Substitutions in a minibinder against holo-[acyl-carrier-protein] synthase

The target is holo-[acyl-carrier-protein] synthase from a Deltaproteobacteria bacterium.

Target sequence: MKTSNGVCSTGIDIVYIPRLVKYINDEAFLDRLLTDVEREYIFTKKIPYKHLAGRFAAKEAVMKALGTGWDKGIGWRDIEVINTPDGRPAVRLHSKAKDIVQSKNIFLSISYAKDIAVACAVLEGANELSHSNPCL

Starting binder sequence: GKLNITKEEFLQILAKLYDKDAKDVEKILEDMGIDLDLLLGMTPEEVAEKIKEYEKENGVEQESYDKKNEDQVLAILIIVIALAVTAYLASQ

The predicted pose of the binder on its target:
Amino acid sequence: MKTSNGVCSTGIDIVYIPRLVKYINDEAFLDRLLTDVEREYIFTKKIPYKHLAGRFAAKEAVMKALGTGWDKGIGWRDIEVINTPDGRPAVRLHSKAKDIVQSKNIFLSISYAKDIAVACAVLEGANELSHSNPCL
Amino acid sequence: GKLNITKEEFLQILAKLYDKDAKDVEKILEDMGIDLDLLLGMTPEEVAEKIKEYEKENGVEQESYDKKNEDQVLAILIIVIALAVTAYLASQ
């Protein structure tokens, strides 16, 4: 049974929510950052720019967990954050981002406290990979 | 079970976030009264209850998660500890 030592990497990002207020009506920014599903989700919320900040933090956290950068052929829309009916965030990867993660799993959490949004992504190895090939 | 991370790995995450040595982060947590060995030895459900207490006391809102999922609970624990450390450092 493989229960411990499955974490390959983590990423955490903190975003100042007011930073996003000016972008909530910026169509070019929203189109570059969000998929249609993500845009629809945040505009169902009472405070859309808070959830925009959550998405921003989540995409940054995932990018950090993948160990790469935005200038490596991965766009913001390639890291898609979706929510289950009970509100749980999950990550759907596209294009090159999907290729990097392969069979590994990404777990995502998003929290809000006063004026900040914080996201943490945990990348877990699929299973029995040799310890001689550390993910971190 | 317990959370899927070692104490050293957890400290390294925070060390990178705050640009500090892991030893300095460990001392900060000790000064704050945070027993990382205890937390990482708990079940995901036990950690989730501790997180819920902290969030209630400190006005933290979180998106839903599966409190039985070790990695989701770990991610939120990292967030909560980071929030606490950030507040502590701001007060110094």
């Amino acid at each position: 049974m493989k229960t411990s030592n499955g974490v390959c990497s983590t990423g955490i990002d903190i975003v100042y929510i007011p930073r996003l207020v000016k972008y909530i009506n910026d169509e070019a920014f929203l189109d570059r950052l969000l998929t249609d599903v993500e845009r629809e989700y945040i505009f169902t919320k009472k405070i859309p720019y808070k959830h925009l900040a959550g998405r921003f933090a989540a995409k940054e956290a995932v990018m950090k967990a993948l160990g790469t950068g935005w200038d490596k052929g991965i766009g913001w829309r390639d890291i898609e954050v979706i929510n289950t009916p009970d509100g749980r965030p999950a990550v759907r990867l596209h294009s090159k981002a999907k290729d990097i993660v392969q069979s590994k799993n990404i777990f995502l959490s998003i929290s809000y406290a006063k004026d900040i949004a914080v996201a943490c992504a945990v990348l877990e190895g699929a299973n029995e990979l040799s310890h001689s090939n550390p993910c971190l | 079970g317990k959370l899927n991370i070692t104490k050293e790995e957890f400290l390294q995450i925070l060390a990178k976030l705050y640009d500090k040595d892991a030893k300095d982060v460990e001392k900060i947590l000790e000064d704050m009264g945070i027993d990382l060995d205890l937390l990482l030895g708990m079940t995901p459900e036990e950690v989730a209850e501790k997180i819920k207490e902290y969030e209630k006391e400190n006005g933290v809102e979180q998106e839903s998660y599966d409190k039985k999922n070790e990695d989701q609970v770990l991610a939120i624990l990292i967030i909560v500890i980071a929030l606490a450390v950030t507040a502590y450092l701001a007060s110094q």

Every structure and outcome here is computed, and none has been measured.

The first trial, Ala75Val in the binder's fifth helix, scores below the starting design. Alanine rests against the target's Cys120, while valine also reaches its Ser109 and Val122. Nearby, binder Asp71 and Gln72 lose their packing on target Val122 and Phe107, suggesting that the branched side chain crowds the helix against the target's strands.

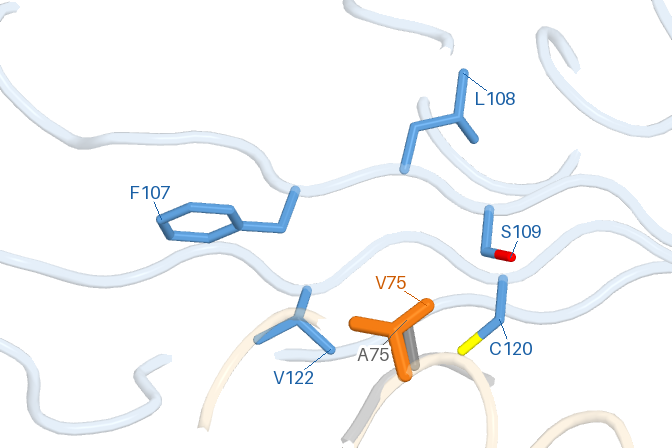
Ala75Val near target Ser109, Cys120 and Val122, with the old side chain gray, the new one orange and target residues blue. Throughout, dashed lines are the polar contacts of just the one model drawn; only those that persist from model to model count as bonds in the text.

Glu63Met, in the loop before that helix, brings a predicted loss. Glutamate hydrogen bonds to target Asn83 and Tyr112, lies against Pro89 and pairs its backbone with that of Ile110. Methionine cannot replace the polar side-chain bonds, and the binder can no longer be placed reliably.

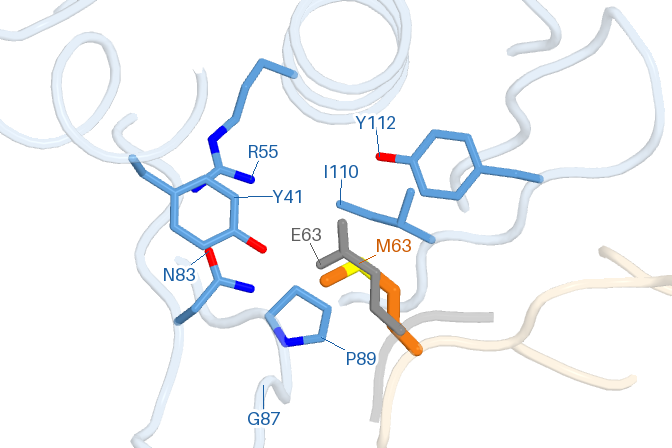
Glu63Met with target Asn83, Pro89, Ile110 and Tyr112.

Leu17Gly + Glu61Gln + Gln72Ala scores far below the starting design. The substitutions remove a first-helix side chain touching target Ile12, a loop charge paired with target Lys50, and a fifth-helix side chain lying on target Phe107. The resulting binding mode is uncertain, and no single change can be blamed.

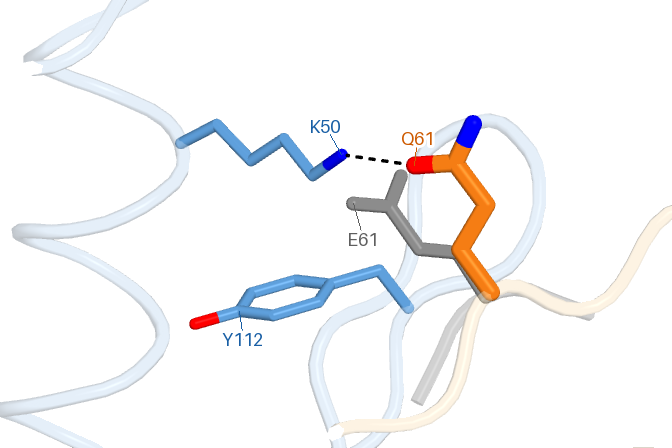
Glu61Gln with target Lys50 and Tyr112.

Glu63Gln is predicted to weaken binding greatly, and it too leaves no dependable model of the complex. Glutamine has nearly the shape of glutamate and can still hydrogen bond. Taken with the methionine result, this suggests that the negative charge itself matters.

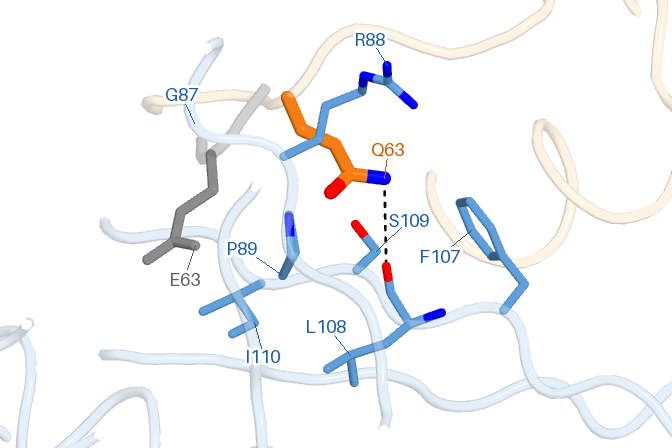
Glu63Gln with target Arg88, Pro89 and Ile110.

The calculation disfavors Ile13Leu + Val60Ile + Asp66Glu. In the first helix, leucine keeps the contact with target Thr10 and adds Gly11 and Ile12, while loop position 60 stays marginal. Glu66, also in the loop, comes near target Asp86, and binder Ser64 loses its bond to that residue's backbone. Charge repulsion may contribute, though it is not tested alone.

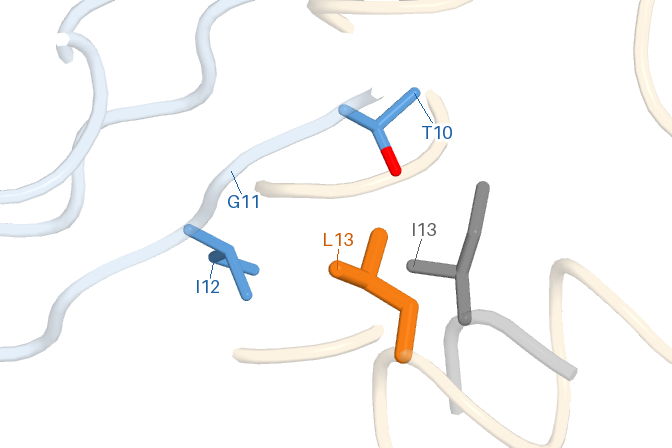
Ile13Leu with target Thr10, Gly11 and Ile12.

Gln62Ser gives a large predicted gain. In this loop position glutamine merely leans on target Ser111, whereas serine hydrogen bonds to it. A short side chain probably suits the tight spacing where the loop runs along the target's strand. This becomes the best design so far.

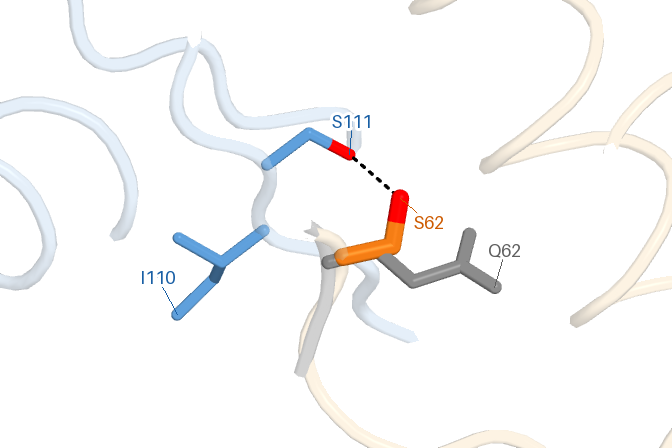
Gln62Ser with target Ile110 and Ser111.

Ile79Thr, in the fifth helix, is predicted to strengthen binding and is carried forward. Threonine keeps most of isoleucine's packing, against target Ser109, Val118, Ala119 and Cys120, and adds a hydrogen bond to Ser111. Its methyl and hydroxyl groups seem well matched to a patch that is partly hydrophobic and partly polar.

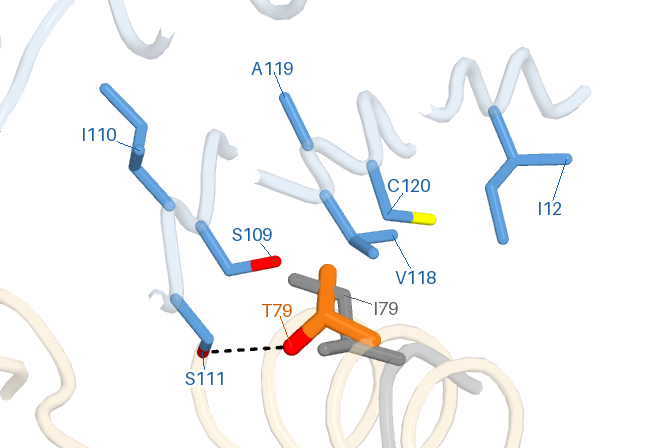
Ile79Thr with target Ser109, Ser111, Val118 and Cys120.

Thr86Val, farther along the helix, scores level with the best design so far and is not kept. Threonine only grazes target Ile14 and Ile116, and valine only grazes Ile14, so the hydroxyl appears to matter little.

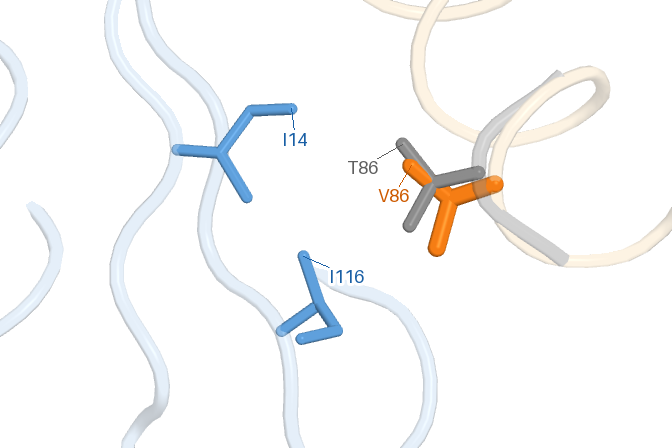
Thr86Val with target Ile14 and Ile116.

With Ile13Val the predicted effect is neutral, and isoleucine stays. Both side chains touch target Thr10, so the extra carbon seems dispensable.

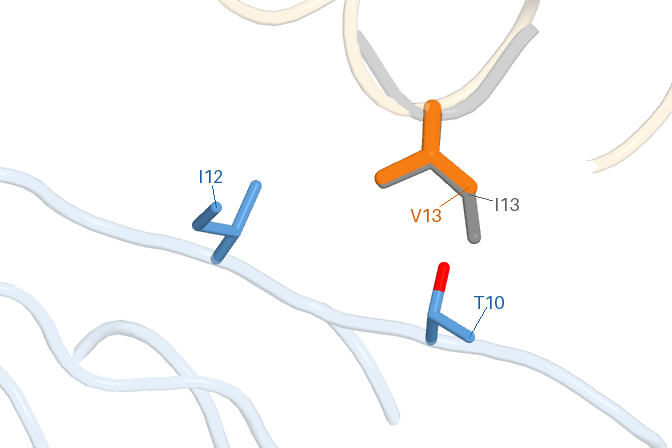
Ile13Val with target Thr10 and Ile12.

Asp66Asn also makes no appreciable predicted difference and is set aside. Either residue only brushes target Arg88, so removing the charge breaks no salt bridge.

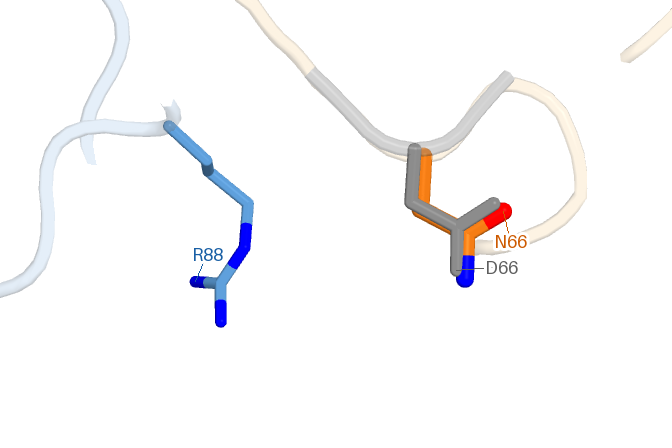
Asp66Asn with target Arg88.

For Leu83Asp, in the fifth helix, the predicted effect is strongly negative. Leucine covers target Ser111, Ala113, Ile116 and Val118, while aspartate hardly reaches the surface. The bond from binder Ser62 to target Ser111 also disappears. A short, charged side chain is probably a poor substitute on this largely hydrophobic patch.

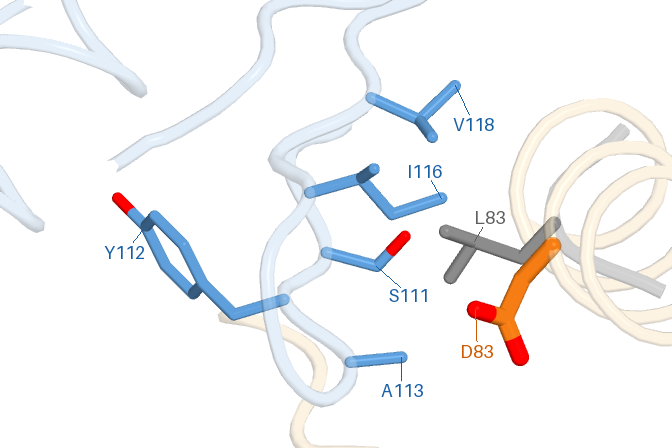
Leu83Asp with target Ser111, Ala113, Ile116 and Val118.

Glu61Leu scores below the best design so far. The loop keeps its backbone hydrogen bond with target Tyr112 but loses the salt bridge to Lys50. That ion pair is the likely cost, since leucine offers a lysine no complementary charge.

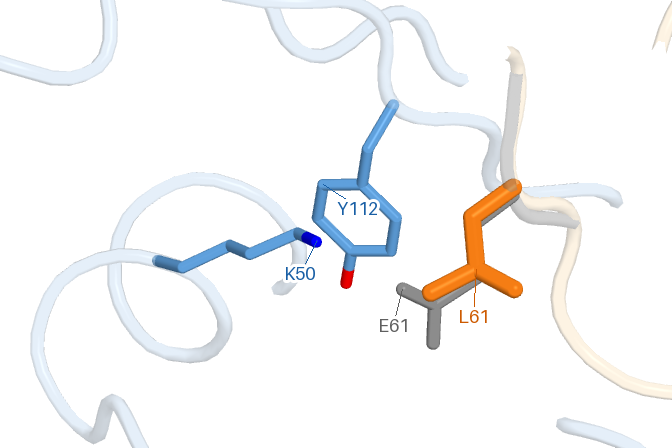
Glu61Leu with target Lys50 and Tyr112.

Tyr65His + Asp71Asn + Leu83Ile is favored by the calculation, and all three are carried forward. In the loop, tyrosine only skims target Arg88, whereas histidine hydrogen bonds to the backbone of Asp86. In the fifth helix, Asp71 sits near the like charge of target Glu124; asparagine instead bonds to that glutamate and to the backbone of target Asn5. Ile83 retains leucine's contacts except target Ile116. Turning a repulsion into a hydrogen bond is a plausible benefit, but the credit belongs to the set.

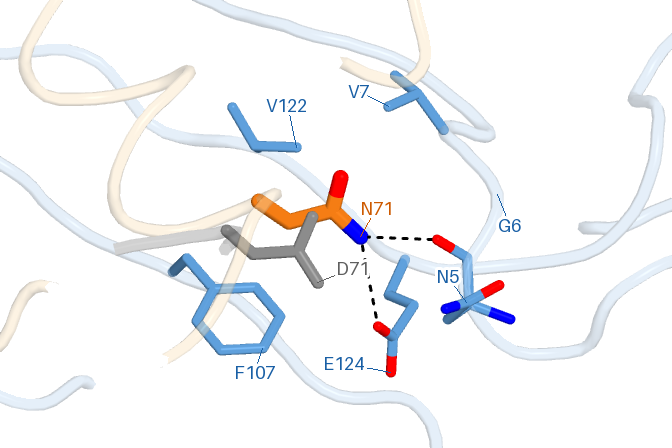
Asp71Asn with target Asn5, Phe107, Val122 and Glu124.

Leu17Phe leaves predicted binding about the same and is not adopted. Both residues lie against target Ile12 and Ile14. With the larger ring, some neighboring contacts form and others lapse, apparently in balance.

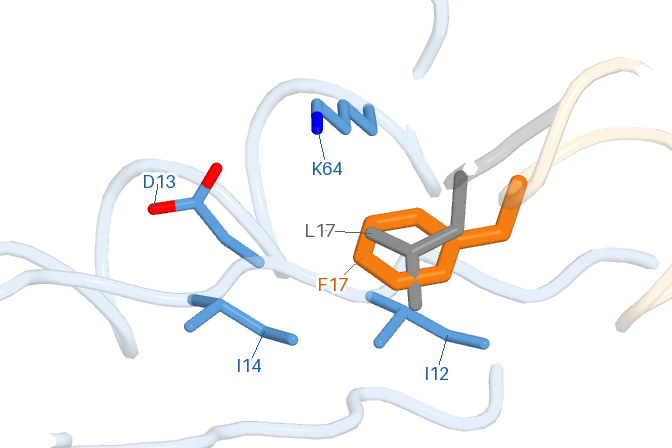
Leu17Phe with target Ile12 and Ile14.

Glu70Asp, early in the fifth helix, scores about even with the best design so far, so glutamate remains. The shorter aspartate loses the hydrogen bond to target Asn5, which suggests that this bond to a target loop is worth little.

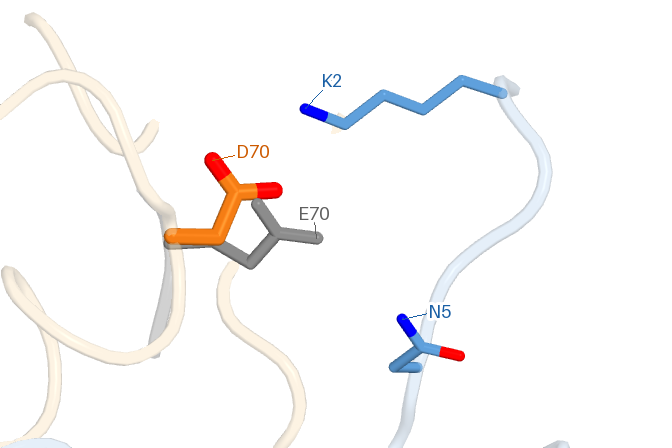
Glu70Asp with target Lys2 and Asn5.

The calculation is indifferent to Asp66Gln, which is dropped. Aspartate by now rests against target Arg88, and glutamine has no lasting contact at all. As with asparagine, the interface seems not to depend on this side chain.

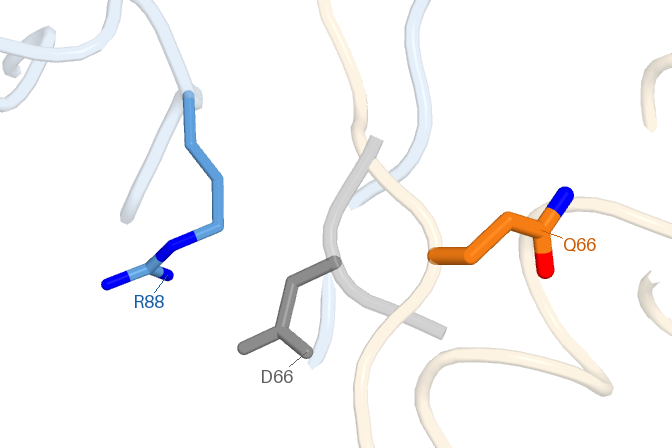
Asp66Gln with target Arg88.

Asn71Asp + Gln72Asp + Thr79Ile produces a predicted loss. Position 71 again brings a negative charge close to target Glu124. Asp72 gives up glutamine's packing on target Phe107 and its bond to the backbone of Leu108. Ile79 cannot make the hydrogen bond that threonine now forms with target Ser109. The result agrees with the earlier trials at 71 and 79, although the three effects cannot be separated.

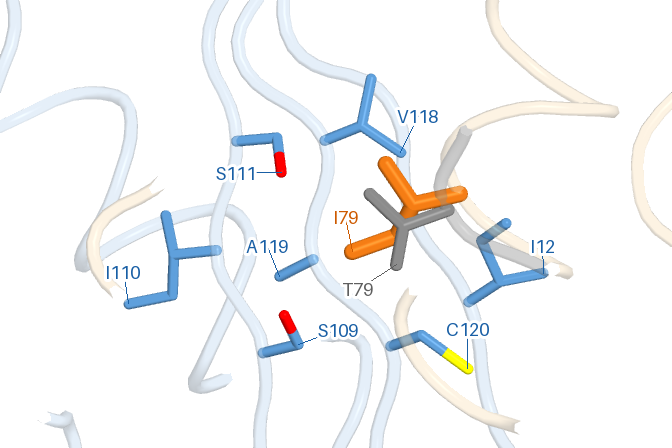
Thr79Ile with target Ser109, Ser111, Val118 and Cys120.

Ile13Met yields neither a predicted gain nor a loss and is not retained. Methionine reaches target Ile12 as well as Thr10, while binder Ser64 loses its bonds to the target backbone. Together with valine, it suggests that position 13 tolerates hydrophobic residues of varied size.

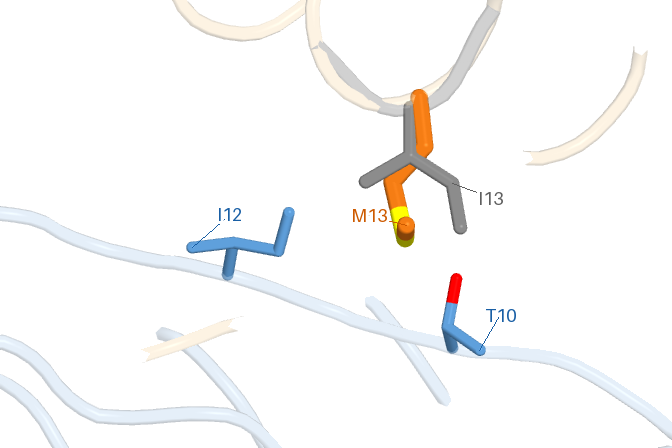
Ile13Met with target Thr10 and Ile12.

Tyr18Ile + Gln72Asn + Ala75Leu scores far below the best design so far. In the first helix, Ile18 loses tyrosine's contact with target Ile14. Asn72 keeps the bond to the backbone of target Leu108 but moves from Phe107 to Arg88. Alanine at 75 makes only glancing contact, whereas leucine presses on target Phe107, Leu108, Ser109, Cys120 and Val122, and the binder shifts position. Crowding would fit the Ala75Val result, but the other substitutions may share the blame.

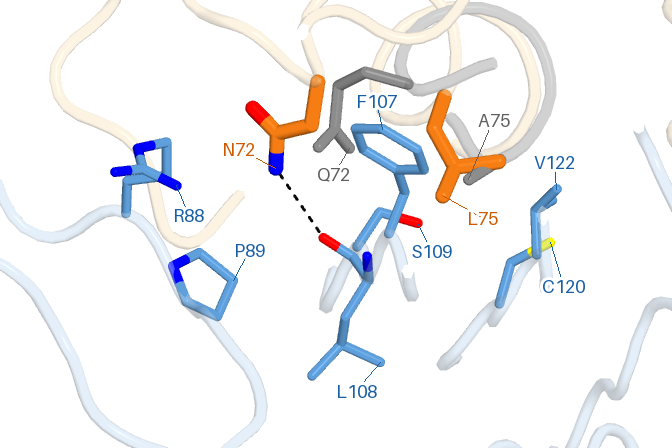
Ala75Leu + Gln72Asn with target Arg88, Phe107, Leu108, Cys120 and Val122.

The best design overall carries Gln62Ser + Tyr65His + Asp71Asn + Ile79Thr + Leu83Ile. It scores far above the starting design, and its interface is modelled with confidence.

Final binder sequence: GKLNITKEEFLQILAKLYDKDAKDVEKILEDMGIDLDLLLGMTPEEVAEKIKEYEKENGVESESHDKKNENQVLAILITVIAIAVTAYLASQ

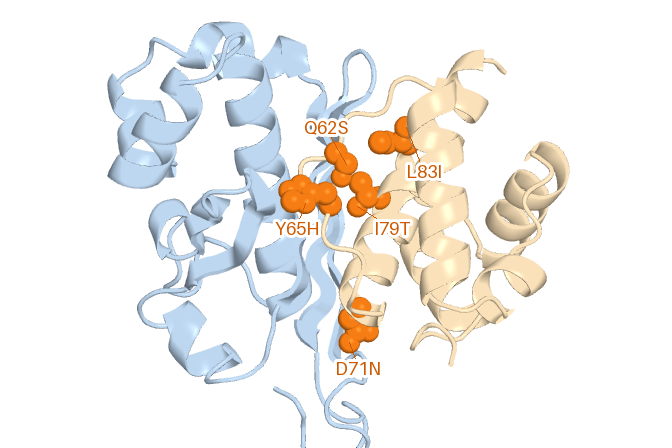
The final complex, with the target pale blue, the binder pale orange and side chains that differ from the start as orange spheres.

Against this target, the predictions favor a polar binder loop running along the strand from target Leu108 to Tyr112. Binder position 61 wants glutamate to pair with target Lys50, and position 62 wants a small serine to bond with target Ser111. Position 63 also wants glutamate, which in the final model forms a salt bridge with target Arg55 alongside its hydrogen bonds.

In the binder's fifth helix, the predictions favor a small alanine at 75, threonine at 79 beside target Ser109 and Ser111, and a hydrophobic leucine or isoleucine at 83 over target Ala113 and Val118. Asn71 facing target Glu124, Gln72 on target Phe107 and His65 in the loop are supported only by combined substitutions. The first helix supplies hydrophobic contacts to target Thr10, Ile12 and Ile14, with some freedom of size at binder positions 13 and 17, and the changes tried alone at 66, 70 and 86 matter little. The calculations argue against removing the charge at 61 or 63, adding bulk at 75 or putting aspartate at 83, and, less firmly, against placing acidic side chains next to the target's own.